Target, a K Homology domain-containing protein: MAGTIDMKLMRYINLLSKVSGVRTTKCFLYNNQIVFAVPKNLVSKAIGKGAENVRKLKSILGKRIKIVSIPSSNSREEISRFVESIVEPVEFNMLNINNGVLTISANRQSKAALIGRNRVREKELFEILKNSFNIREFKIV

Starting nanobody, numbered sequentially like the target: EVQLVESGGGLVQAGESLRLSCAASGSTYSIHTMGWYRQPPGKQREGVAAISTDDIIWYAESVKGRFAISKANAKNTVYLQMNSLRPEDTAVYYCKVRTATDTYWGQGTQVTVSS

Structure prediction before any mutation:
């Protein structure tokens, strides 16, 4: 199971590189989207003029594509911005990190959306946070 | 760069409707989400509604069922239909656009709902 996901993500990473010239190791699935996280200075190149690269990727892969910026630091503010870019248009009130525990506060409607059916969105976000920032526990309150 | 032009605000009586619009220009192909925030007199700015390029929609609880967000892709324009307006909806309404890298805000348009 994990090996199959890893091979799929590697295919996506290689395709982004082929189409845009941008190579990243940060690719993940969220809310039926393929999300590529690239350094801020490479976002325009990854998207392409008139979004040509994103459109080509969407056409080839048959899935929604989102390009987000890798946080410039592990500060709470940068991690919050990164999470915001992944979960939009869903809003949340606050993000806090204490001793490897990341907590997001949100109203009832947003909380339900962040958790998702069968907690799928919650699990997807936790995997992203664990792999990106070594978060050991994730809570939505 | 994205530039935003808002319109549609005004003075109305409780129970009436208004439609706000926000036209985006510039590097619009990188837009992820368009939406609306509002700032009531003397209060903090709060989210109202948002719509993604893939038509995923979010509403604040206080406006759900009364307000409807929509977009016209060909015009890069987002609309907020505000029905059954109440005095507590009085605020400056701001268009908000998020791209892959940045957040942009409109100048705001005043909505005043008299009792």
């Amino acid at each position: 199971m994990a090996g199959t996901i890893d091979m799929k993500l590697m295919r996506y990473i290689n395709l982004l590189s082929k189409v845009s010239g941008v190579r990243t190791t940060k690719c993940f699935l969220y809310n039926n989207q393929i999300v590529f996280a690239v350094p801020k200075n490479l976002v325009s190149k990854a998207i392409g003029k008139g979004a040509e690269n994103v459109r080509k990727l969407k056409s080839i892969l048959g899935k929604r594509i989102k390009i987000v910026s890798i946080p410039s630091s592990n500060s709470r503010e940068e991690i919050s911005r990164f999470v915001e870019s992944i979960v939009e248009p869903v809003e949340f009130n606050m993000l806090n990190i204490n001793n490897g525990v990341l907590t997001i506060s949100a109203n009832r409607q947003s909380k339900a959306a962040l958790i998702g059916r069968n907690r799928v969105r919650e699990k997807e976000l936790f995997e992203i946070l664990k792999n990106s920032f070594n978060i050991r526990e994730f809570k939505i309150v | 760069e994205v530039q935003l032009v808002e319109s549609g605000g005004g003075l109305v009586q409780a129970g009436e409707s208004l439609r706000l619009s926000c036209a985006a220009s510039g590097s619009t192909y990188s837009i992820h989400t368009m939406g609306w925030y509002r700032q009531p007199p003397g209060k903090q700015r709060e989210g109202v509604a948002a719509i993604s390029t893939d038509d995923i929609i979010w509403y604040a609880e206080s406006v759900k069922g009364r307000f409807a967000i929509s977009k016209a892709n060909a015009k890069n324009t987002v609309y907020l239909q505000m029905n059954s307006l109440r005095p507590e909806d009085t605020a400056v309404y701001y268009c908000k656009v998020r791209t892959a890298t940045d957040t942009y805000w409109g100048q705001g348009t005043q909505v005043t709902v008299s009792s």

All structures and binding effects here are computed, not measured.

## Trial 1: S52E

The binder's S52, in CDR2, only grazes target P89. What happens with S52E?

Prediction: a loss, with no reliable pose for the complex. Glutamate's long, charged side chain may be hard to accommodate beside the proline. The starting design remains the parent.

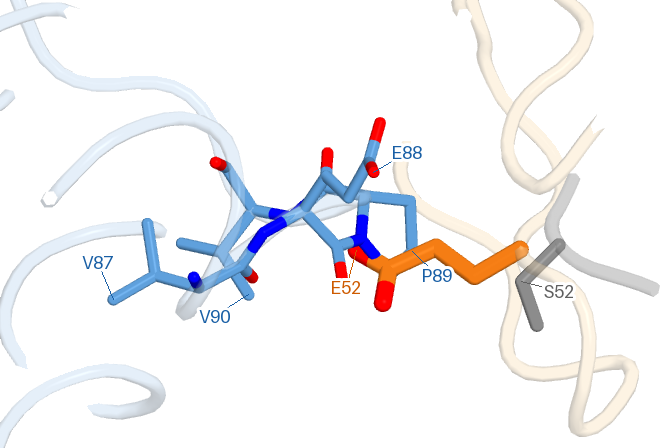
S52E laid onto the parent's pose near target E88, P89 and V90, with the old side chain gray, the new one orange and target residues blue. Dashes in these pictures mark polar contacts in a single prediction; the description keeps to bonds found in a majority of the models.

## Trial 2: D54A

In CDR2, D54 rests against target R64. How does D54A fare?

Prediction: the mutation is a loss and is dropped. The binder's placement becomes uncertain, perhaps because alanine's methyl group offers the arginine little surface and no polar partner.

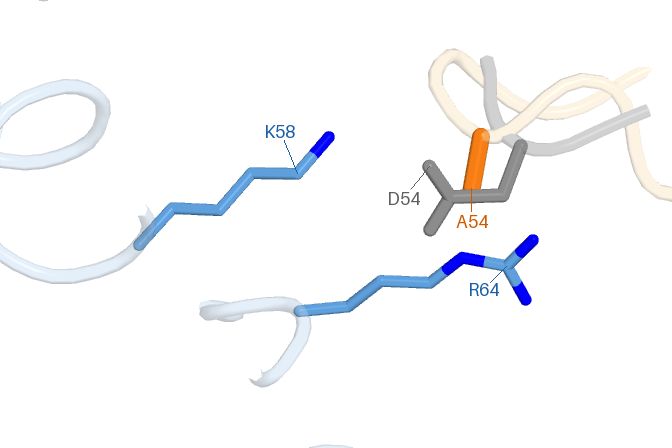
D54A beside target K58 and R64.

## Trial 3: R98L and D102N

CDR3's R98 forms salt bridges with target E84 and E88, while its neighbor D102 pairs with target K40. What if R98L and D102N neutralize both binder residues?

Prediction: a loss, without a dependable pose. The charge pairs probably help anchor CDR3, though neither mutation can be blamed individually. The parent stays.

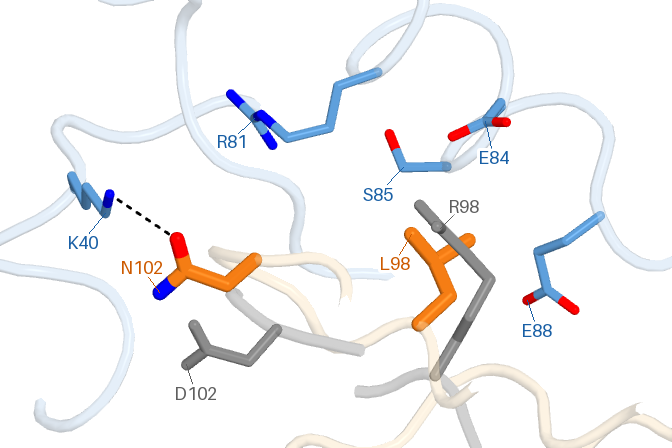
R98L and D102N with target K40, E84 and E88.

## Trial 4: A100I

A100, in CDR3, hydrogen bonds through its backbone to target S69. What does the bulkier A100I do?

Prediction: it brings a loss and is discarded. No clear pose emerges. A backbone bond requires a close approach, which a branched side chain may obstruct.

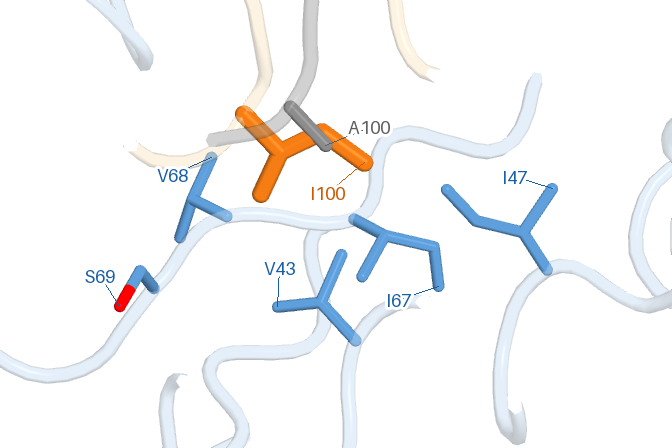
A100I near target V43, I67 and S69.

## Trial 5: H32L and I56R

CDR1's H32 hydrogen bonds to target E88 and the backbone of target I67. CDR2's I56 lies against target P89. How do H32L and I56R fare together?

Prediction: the pair is a loss, its pose unresolved, so the parent stands. Leucine has no side-chain hydrogen bonds to offer, and arginine could be repelled by target R64; either might be responsible.

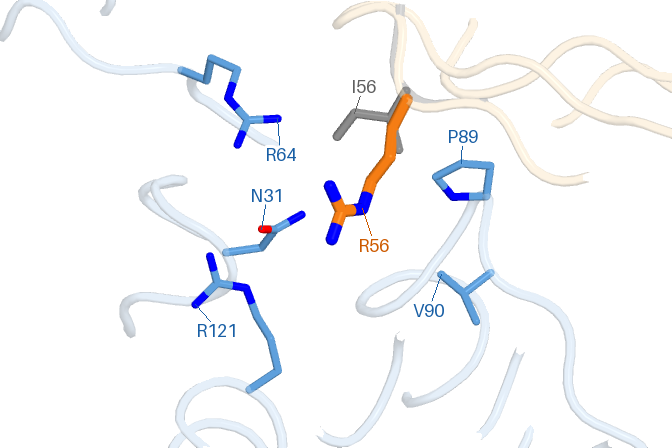
I56R laid onto the parent's pose near target R64 and P89.

## Trial 6: Y29N and S52T

CDR1's Y29 leans on target G50, and CDR2's S52 skims target P89. What comes of Y29N with S52T?

Prediction: little change, and the parent is retained. N29 only brushes target residues I47 to G50. T52 settles against P89, but binder T33 loses that contact, and binder W58 loses its contact with target E91 and its bond to S110. These shifts may cancel out.

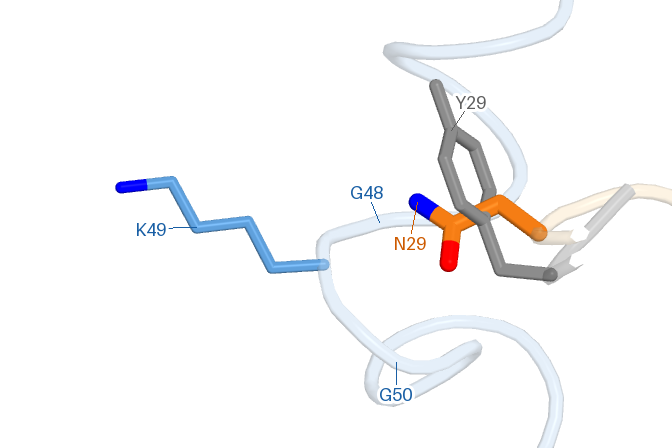
Y29N near target G48, K49 and G50, with the old binder laid onto the new pose.

## Trial 7: D54Y

CDR2's D54 sits against target R64. What follows when D54Y puts an aromatic ring there?

Prediction: a gain, making this the new parent. Y54 packs against target K58 and R64 and hydrogen bonds to the backbone of I65. Lysine and arginine have long hydrocarbon stems that suit a flat ring, so tyrosine likely supplies the surface and polar bonding that alanine lacked.

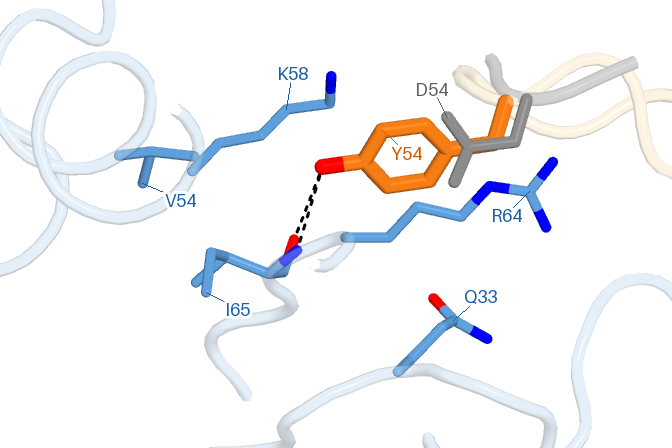
D54Y among target Q33, K58, R64 and I65.

## Trial 8: H32N

In this parent, CDR1's H32 touches target K66 and E88, and hydrogen bonds to E88 and the I67 backbone. What does the smaller, still polar H32N do?

Prediction: H32N yields a gain and is carried forward. N32 retains only the bond to E88, so the contacts do not explain the improvement.

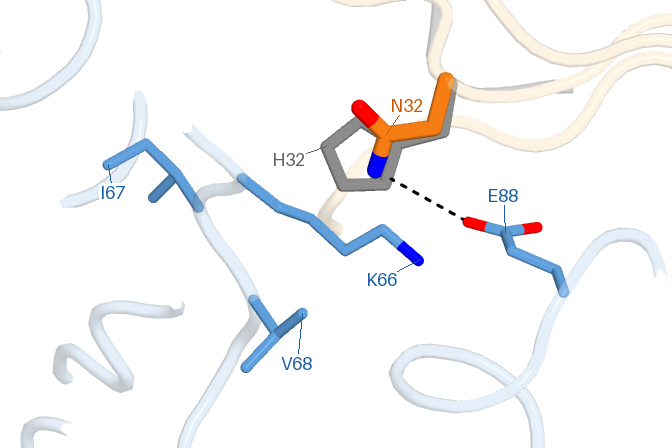
H32N with target K66, I67 and E88.

## Trial 9: I57P and T101I

CDR2's I57 hardly reaches target P89, while CDR3's T101 nestles against target K40 and V43. How do I57P and T101I fare?

Prediction: a large loss, with no trustworthy pose. Proline might distort the CDR2 backbone, or isoleucine might fit poorly in threonine's place; this trial cannot separate the two. Neither is kept.

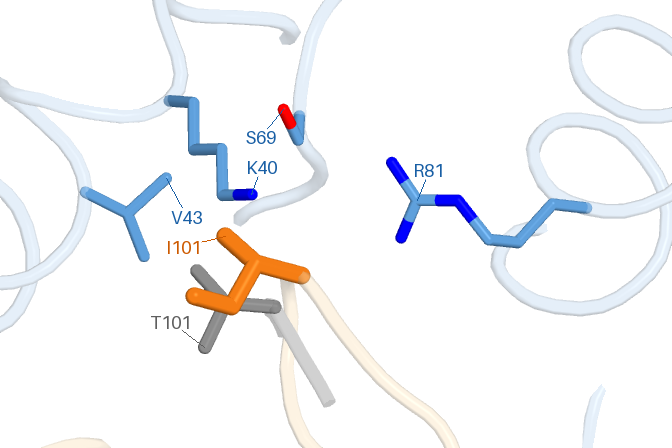
T101I near target K40, V43 and S69.

## Trial 10: T33K

CDR1's T33 hydrogen bonds to target E88 and fits against E88 and P89. With glutamate nearby, what does the positive charge of T33K do?

Prediction: the loss is large, and the parent stays. The binder finds no convincing position. Lysine may simply be too long for this spot, however suitable its charge.

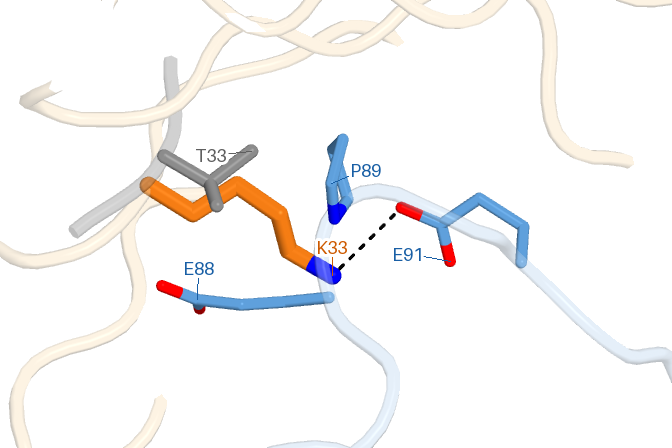
T33K beside target E88, P89 and E91.

## Trial 11: T33L

What about T33L, which sets a hydrophobic side chain where the binder's threonine meets target E88 and P89?

Prediction: another large loss with an uncertain pose, so threonine stays. Leucine and lysine are both larger than threonine and lack its hydroxyl, suggesting that this site needs something compact and polar.

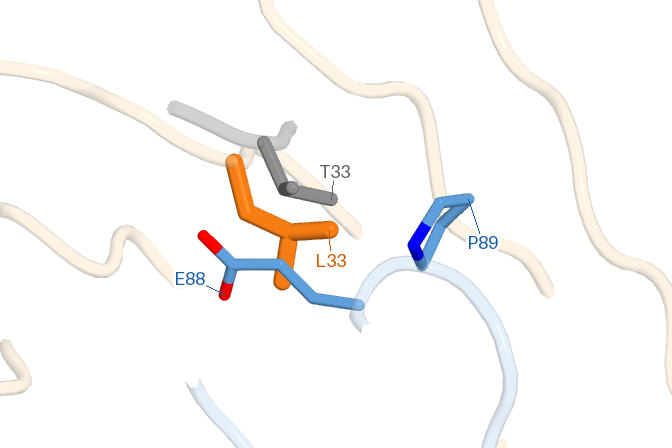
T33L beside target E88 and P89.

## Trial 12: S52V and I57L

CDR2's S52 and I57 each make only glancing contact with target P89. What happens with S52V and I57L?

Prediction: together they cause a large loss and are set aside. No credible pose remains, which such light contacts do not explain. Both trials that alter I57 end this way, hinting at a structural role, but each includes another mutation.

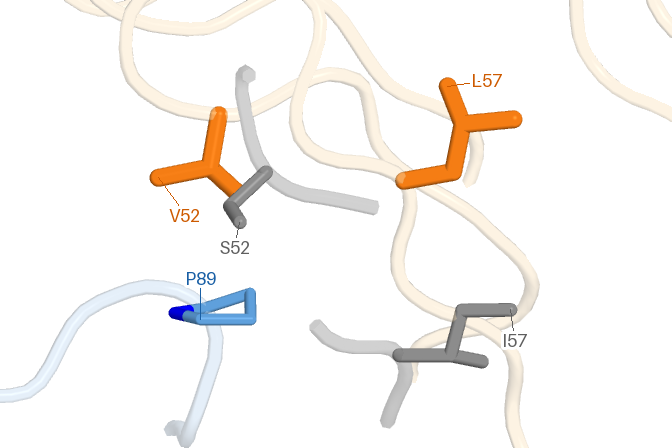
S52V and I57L near target P89.

## Trial 13: A50G and I56D

Also in CDR2, A50 lies at the edge of target P89 and I56 presses against it. What do A50G and I56D bring?

Prediction: a large gain, and both join the parent. D56 keeps the P89 contact and adds a salt bridge to target R64, while G50 still only grazes P89. Elsewhere, binder N32 trades its bond with target E88 for one with the I67 backbone, and binder A100 packs against I67. The charge pair may help, and glycine may let the surfaces settle, but neither mutation is tested alone.

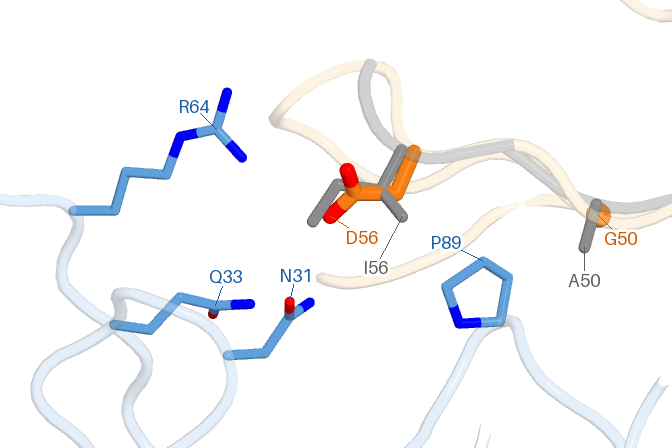
I56D and A50G near target Q33, R64 and P89.

## Trial 14: T101R and T103V

In CDR3, T101 contacts target K40 and V43, whereas T103 has no persistent partner on the target. How do T101R and T103V fare?

Prediction: this pair gives a gain and is adopted. R101 preserves the packing and adds a hydrogen bond to the K40 backbone; V103 still makes no lasting contact. Binder S30 now meets target I47, though D56 loses its salt bridge to target R64 and A100 its contact with target V43. Arginine's reach and polar tip could explain the result, but valine may contribute indirectly.

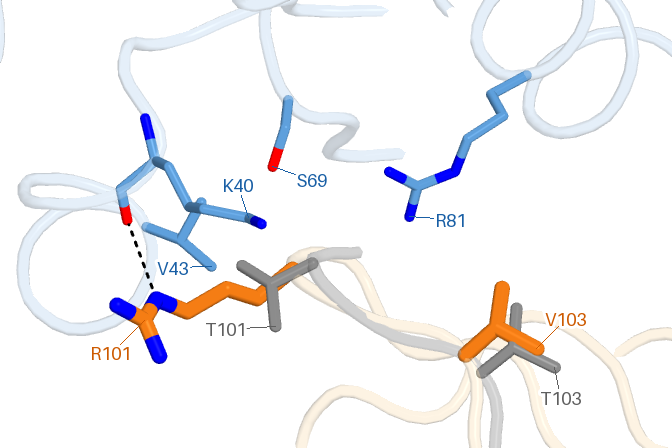
T101R and T103V with target K40, V43 and S69.

## Trial 15: N32R and Y54I

CDR1's N32 hydrogen bonds to the backbone of target I67. CDR2's Y54 bonds to the backbone of target I65 and packs among Q33, K58, R64 and I65. What results from N32R with Y54I?

Prediction: a large loss, leaving the pose in doubt and the parent unchanged. Arginine may be too long for asparagine's place, and isoleucine lacks tyrosine's ring and hydroxyl. Either or both could matter.

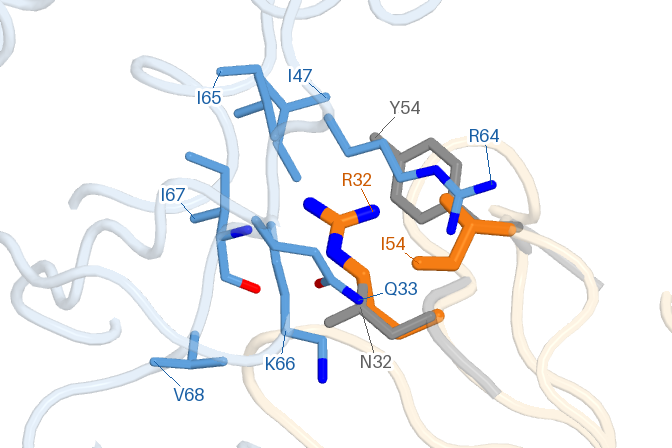
Y54I and N32R laid onto the parent's pose near target R64, I65 and I67.

## Trial 16: S52D and W58F

CDR2's S52 brushes target P89, while W58 covers target P89, V90 and E91 and hydrogen bonds to S110. What do S52D and W58F do?

Prediction: essentially no change, so the parent is kept. D52 packs against P89, and F58 contacts P89, V90, Q109 and S110 without the hydrogen bond. Binder D56 regains its salt bridge to target R64 but leaves P89, binder E61 makes a backbone bond to target Q109, and binder S30 loses target I47. The exchanges seem to balance. Aspartate's tolerance here suggests that glutamate's length, more than its charge, was the problem in trial 1.

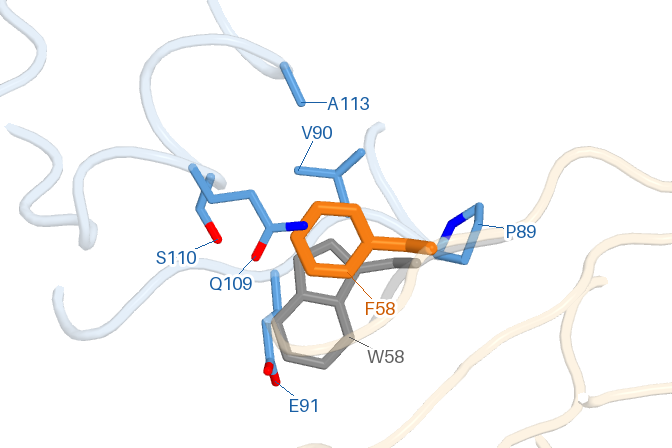
W58F among target P89, V90, E91, Q109 and S110.

## The final design

The best design comes from trial 14 and carries H32N, A50G, D54Y, I56D, T101R and T103V. It shows a large predicted gain over the start, with a confidently modelled interface.

Its sequence: EVQLVESGGGLVQAGESLRLSCAASGSTYSINTMGWYRQPPGKQREGVAGISTYDDIWYAESVKGRFAISKANAKNTVYLQMNSLRPEDTAVYYCKVRTARDVYWGQGTQVTVSS

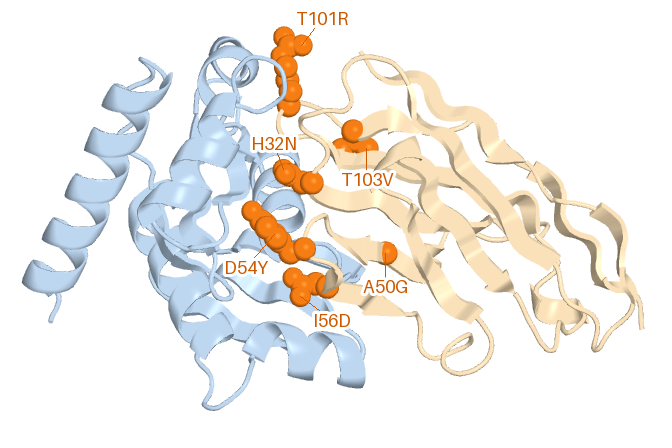
The final complex, with the target pale blue, the binder pale orange and side chains that differ from the start as orange spheres.

## What this target wants

The predictions favor complementary charges: binder K96 and R98 facing target E88, R98 also reaching E84, and binder D102 facing target K40. They favor aromatic surfaces too, with tyrosine at binder position 54 against target K58 and R64, and a ring at 58 over target P89 and V90. Framework Y37 adds a hydrogen bond to target E91.

The target's exposed backbone offers further footholds, at I65 for binder Y54, I67 for N32, S69 for A100 and K40 for R101. Compact side chains are preferred at binder positions 32, 33 and 100, polar at the first two. G50 with D56, and R101 with V103, are supported only as pairs.

The predictions argue against lysine or leucine at binder position 33, glutamate at 52, alanine at 54, isoleucine at 100, and neutralizing R98 and D102 together. Changing I57 also warrants caution, although its effect is never isolated.